Target, Peptidase S24/S26A/S26B/S26C domain-containing protein: MAMMSKFASPAADYVEHRLSLDKVCISKPSATYFLKSAGQAMAVGIHADALLVVDSSAKPVHGSIVVVAEMGEYVLRRLRLYPYRALEFLDGSGQERELGNEDSDDGIEVFGVVTYCVNDMRSCEWDDVPII

Starting binder: SNIKEKKEMLKEIIERLEKENPDDPETKAMIAFLRESLRIADEEERKGDLDASASELTYALLFMFYNPYFLAIALDHLKHVVVNPN

All structures and outcomes here come from computational predictions, not measurements.

## Step 1

Q: Binder Y59, in helix 3, hydrogen-bonds to target D22 and rests on P29; E26, in helix 2, has no steady contact. What do E26D and Y59F do?

A: The variant is probably a poorer predicted binder, so the starting design remains the parent. F59 keeps target P29 but loses D22, suggesting the hydroxyl helps.

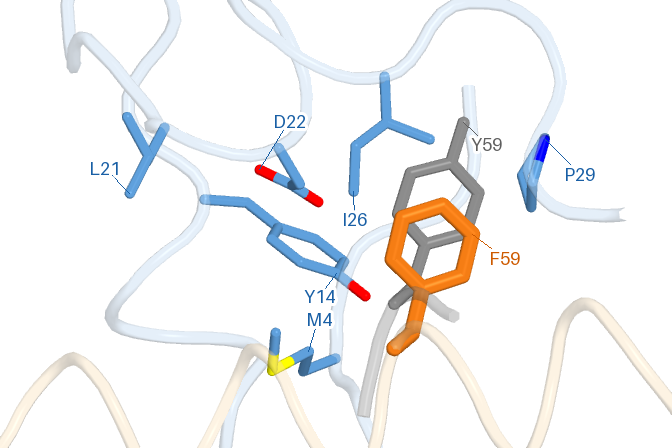
Y59F near target D22 and P29, with the old side chain gray, the new one orange and target residues blue. Only one of the repeated predictions is pictured each time, with dashes for its possible hydrogen bonds; some don't hold up in repeat predictions, and the text doesn't count them.

## Step 2

Q: Binder K6 (helix 1) bonds to target T32's backbone, while L75 (helix 4) meets target K36 and L51. How do K6H and L75M fare?

A: They give a better predicted binder, which becomes the parent. H6 only grazes the target, but binder N2 gains bonds to the backbone of target P29 and T32. Flexible M75 lies against target K36 and L51. Either swap could be responsible.

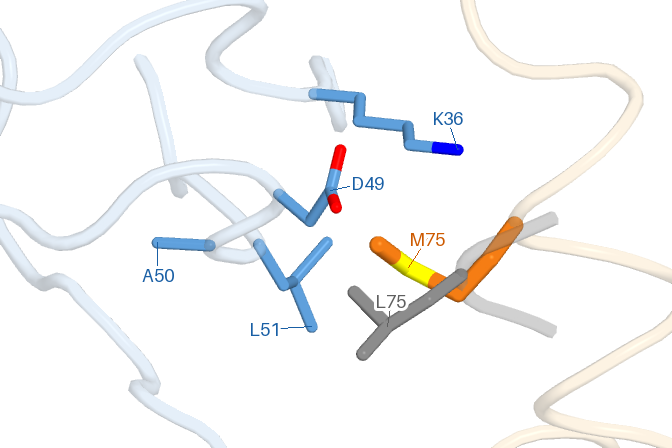
L75M beside target K36 and L51.

## Step 3

Q: In the binder's tail loop, V81 nestles among target L35, L52, V67 and Y74 to L76, and N84 bonds to target D91. What follows from V81F and N84Q?

A: A far poorer predicted binder results. F81 retains only target L35 and K36, while Q84 pairs with the backbone of target Y74 and L76. The ring seems too bulky for the pocket, displacing the tail.

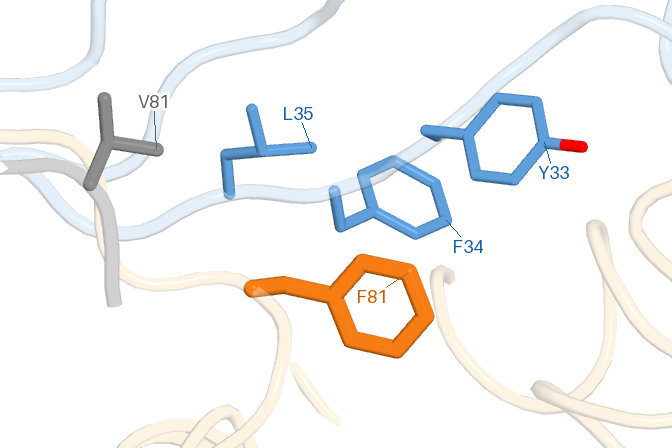
V81F near target F34 and L35, with the old binder laid onto the new pose.

## Step 4

Q: Binder S37 (helix 2) bonds to target K6. In helix 3, T58 touches target P29, T32 and F34, and F63 touches target F7. What about S37A, T58N and F63V?

A: This is a poorer predicted binder. A37 and V63 lack steady contacts, and N58 keeps a bond to target P29 but stops packing there and on T32. Any of these losses may contribute.

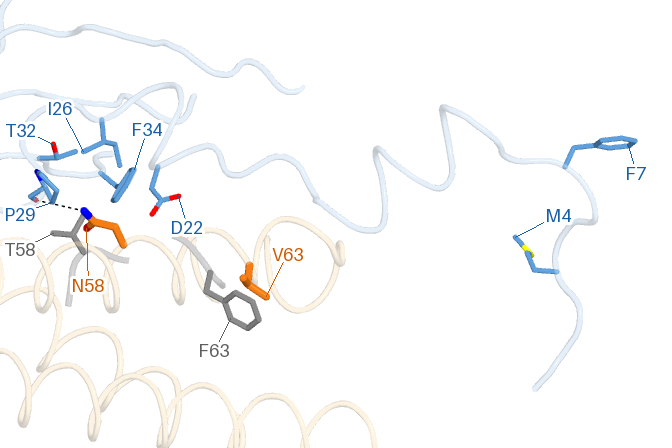
T58N and F63V with target F7, P29, T32 and F34.

## Step 5

Q: Binder E5 (helix 1) leans on target Y33, and V81 occupies its hydrophobic pocket. How do E5K and V81I compare with the parent?

A: They make a far poorer predicted binder. K5 still meets target Y33, but I81 loses target L52 and V67. One extra carbon may prevent deep seating, though the charge reversal could also matter.

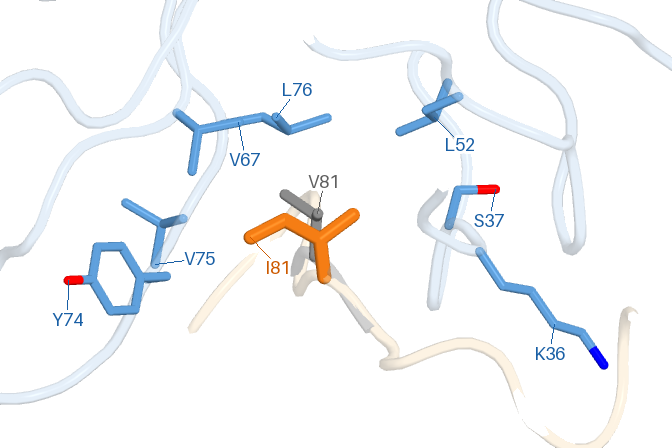
V81I with target L52, V67 and Y74.

## Step 6

Q: In binder helix 3, F63 touches target F7, and F65 covers target F34 and L51. Tail residue V82 lies along target Y74 to L76. What do F63I, F65Y and V82K bring?

A: The result is a far poorer predicted binder, although K82 forms a salt bridge with target E73. I63 loses target F7 and Y65 loses target F34, so lost hydrophobic packing may outweigh the new charge pair.

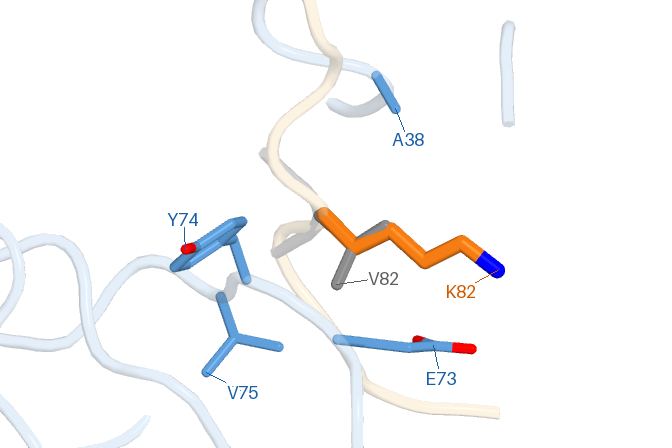
V82K beside target E73 and V75.

## Step 7

Q: Binder Y59 rests on target D22, I26 and P29, and V81 sits in its pocket. What happens with Y59L and V81F?

A: The variant is a far poorer predicted binder. It cannot be placed reliably on the target, so contacts offer no explanation, though pocket crowding would fit step 3.

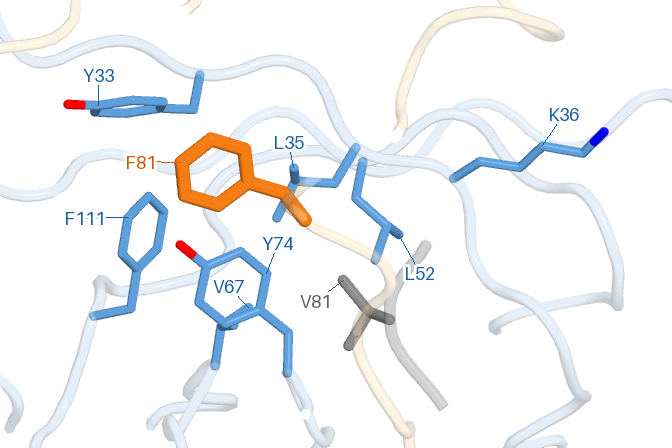
V81F laid onto the earlier design's pose, near target L35, L52 and V67.

## Step 8

Q: Binder E36 (helix 2) touches target K6, and L62 (helix 3) touches target D22. What do E36R and L62I change?

A: Predicted binding is about the same, and the parent stays. R36 has no steady partner, while I62 adds target I26 and F34. Both positions appear tolerant, unless their effects cancel.

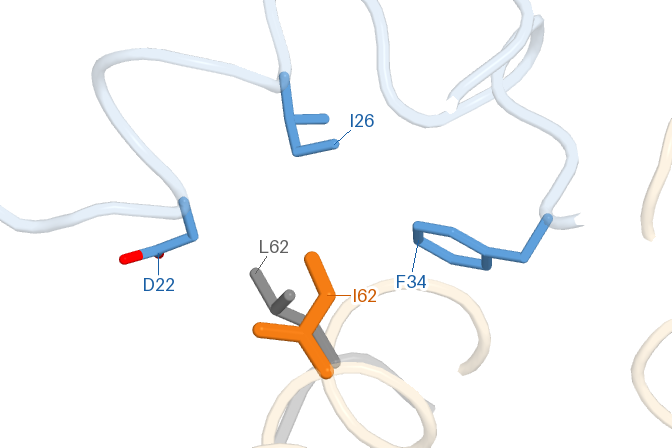
L62I near target D22, I26 and F34.

## Step 9

Q: In the binder's tail, H80 lies against target K36, and N84 bonds to target D91. How do H80T and N84S fare?

A: They yield a comparable predicted binder and are not kept. Both small polar replacements preserve those contacts, which probably explains the tie.

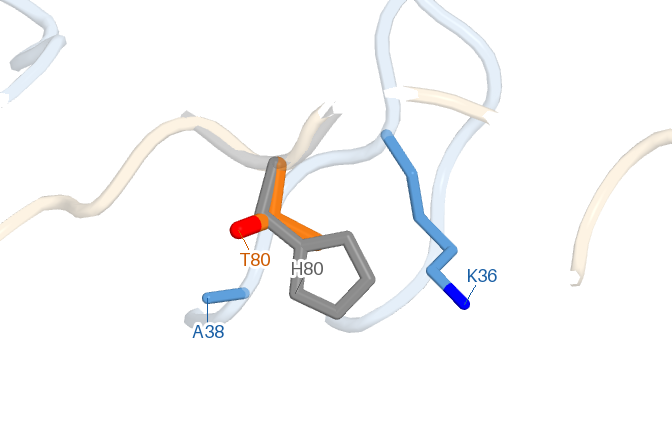
H80T beside target K36 and A38.

## Step 10

Q: Binder E5 touches target Y33, while F65 and M75 share target L51 and reach F34 and K36 respectively. What comes of E5D, F65A and M75A?

A: Together they make a far poorer predicted binder. D5 loses its contact and both alanines only brush the target, likely leaving its hydrophobic patch poorly covered.

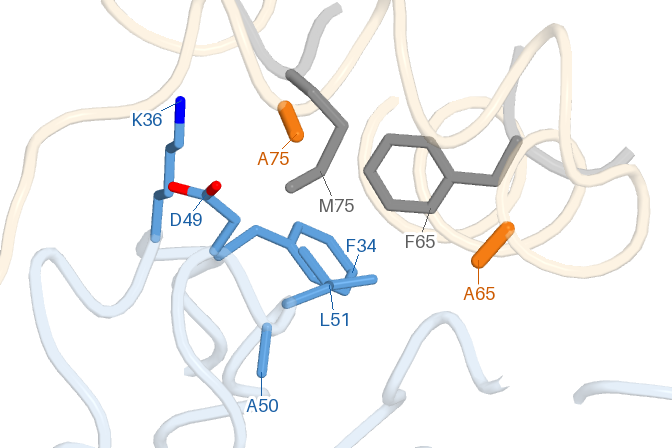
M75A and F65A with target F34, K36 and L51.

## Step 11

Q: Along the binder's tail, L78 touches target F34 to K36; V83 meets target G39, Q40, R77, L90 and D91; and N84 bonds to target D91. What about L78Y, V83A and N84R?

A: This is a far poorer predicted binder. Y78 trades target K36 for L51, A83 keeps only target G39 and Q40, and R84 loses its hydrogen bond. The tail plausibly fits more loosely.

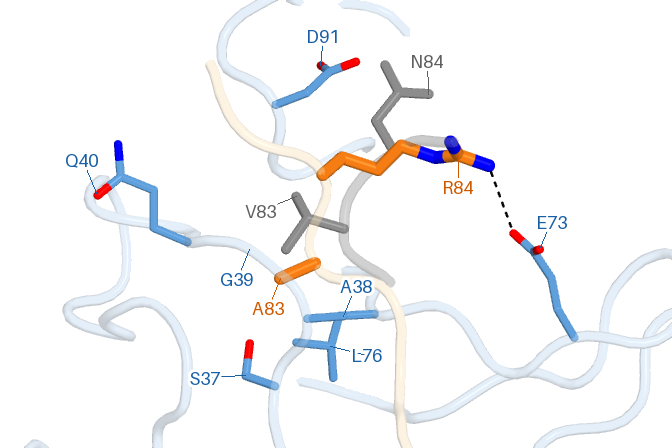
V83A and N84R near target G39, Q40 and D91.

## Step 12

Q: Binder Y66 (helix 3) grazes target L21 and D22. In the tail, H80 touches target K36 and P85 skims target E73. What do Y66L, H80E and P85N do?

A: A better predicted binder emerges and becomes the parent. L66 has no steady contact, but E80 forms a salt bridge with target K36, and N85 rests on target F89 and bonds to D91 and Q95. Charge pairing and hydrogen-bond donors, which proline lacks, may both help.

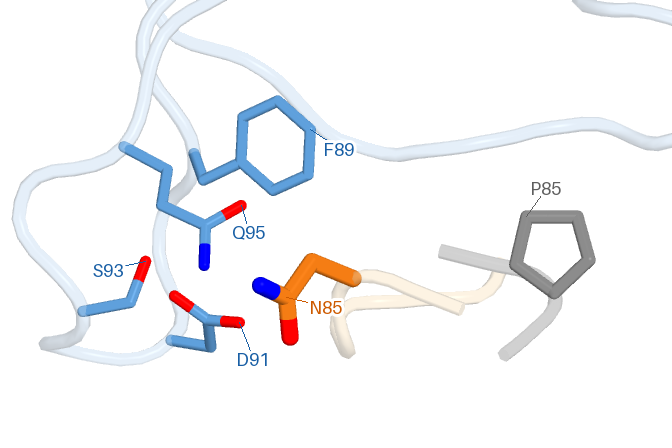
P85N near target F89, D91 and Q95, with the old binder laid onto the new pose.

## Step 13

Q: Binder H6 now bonds to target T32 and touches F34, while binder F65 covers target F34 and L51. What follows from H6N and F65H?

A: The pair gives a far poorer predicted binder. N6 has no steady contact, and H65 keeps only target L51. Both leave target F34, which seems to prefer less polar company.

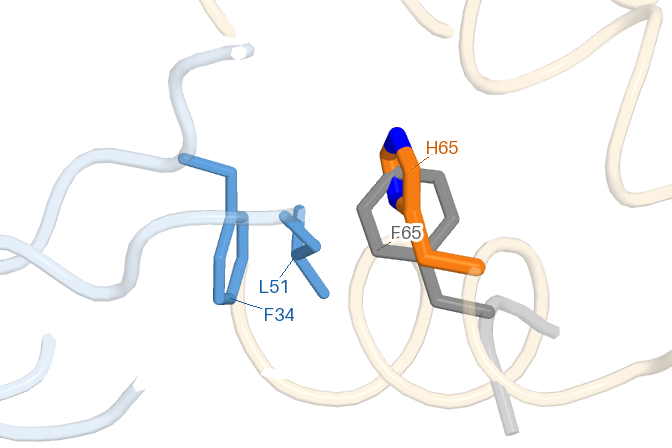
F65H beside target F34 and L51.

## Step 14

Q: Binder P68 (helix 4) grazes target R122, and N85 meets target F89, D91 and Q95. How do P68I and N85E compare with the parent?

A: They produce a far poorer predicted binder. I68 remains peripheral, while E85 shifts onto target V75, near acidic E70 and E73. Binder E80 also loses its salt bridge. Charge repulsion likely contributes.

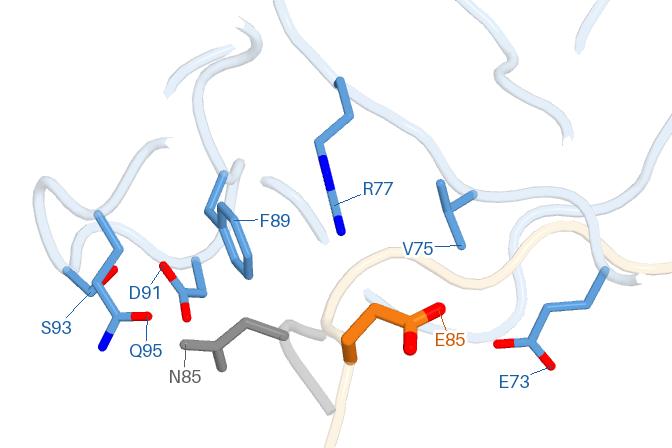
N85E with target E73, V75 and F89.

## Step 15

Q: Binder S37 now has no steady contact, S55 (helix 3) touches target P29, and V82 touches target E73 while pairing with Y74 and L76. What about S37A, S55Q and V82A?

A: Predicted binding hardly changes, so the parent stays. Q55 still touches target P29, and A82 keeps both backbone bonds, which apparently matter more than its side chain.

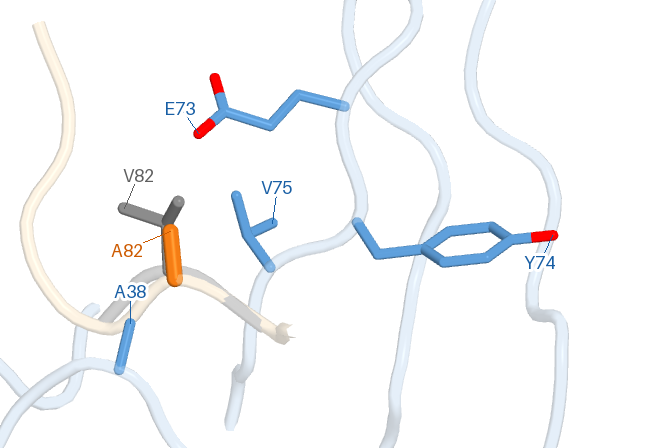
V82A beside target E73 and Y74.

## Step 16

Q: Binder N2 (helix 1) bonds to the backbone of target P29, S30 and T32. M75 meets target K36, and N85 meets target F89, D91 and Q95. What do N2Y, M75L and N85R bring?

A: The variant is a poorer predicted binder. Y2 loses the bond to target S30, L75 loses the bond to target K36, and R85 exchanges its partners for a salt bridge with target E73. That bridge may not repay the lost hydrogen bonds.

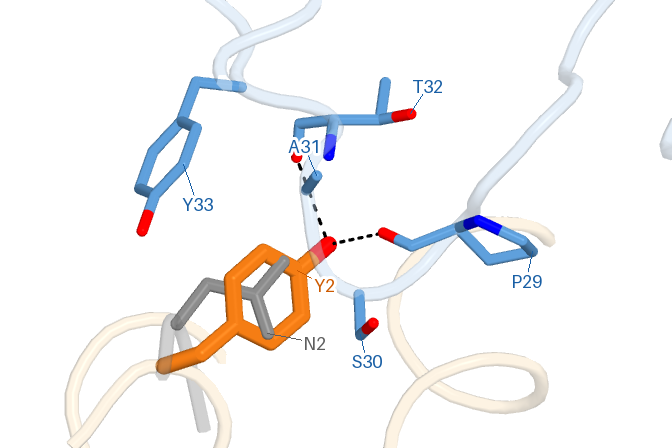
N2Y near target P29, S30 and T32.

## What the predictions favor

The best design comes from step 12. Carrying K6H, Y66L, L75M, H80E and P85N, it is a far better predicted binder than the start.

Its sequence: SNIKEHKEMLKEIIERLEKENPDDPETKAMIAFLRESLRIADEEERKGDLDASASELTYALLFMFLNPYFLAIAMDHLKEVVVNNN

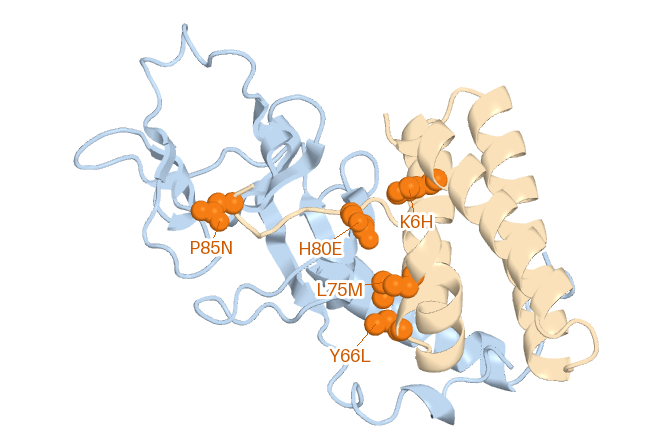
The final complex, with the target pale blue, the binder pale orange and side chains that differ from the start as orange spheres.

Every step combines swaps, so preferences at single positions are inferences. The predictions favor a binder tail that pairs backbone to backbone with target K36, A38, Y74 and L76, with valine at binder position 81 filling the pocket. They also favor hydrophobic cover for target F34 and L51, supplied by binder F65 together with T58, L61, L62 and L78.

Around this core, the favored binder has asparagines at 2 and 85 for hydrogen bonds, histidine at 6, methionine at 75, glutamate at 80 facing target K36, and probably tyrosine at 59. Binder positions 55, 82 and 84 accept some substitutions.

The predictions discourage enlarging binder V81, making F65 smaller or more polar, putting a charge at 85, and giving up packing or several hydrogen bonds for one salt bridge.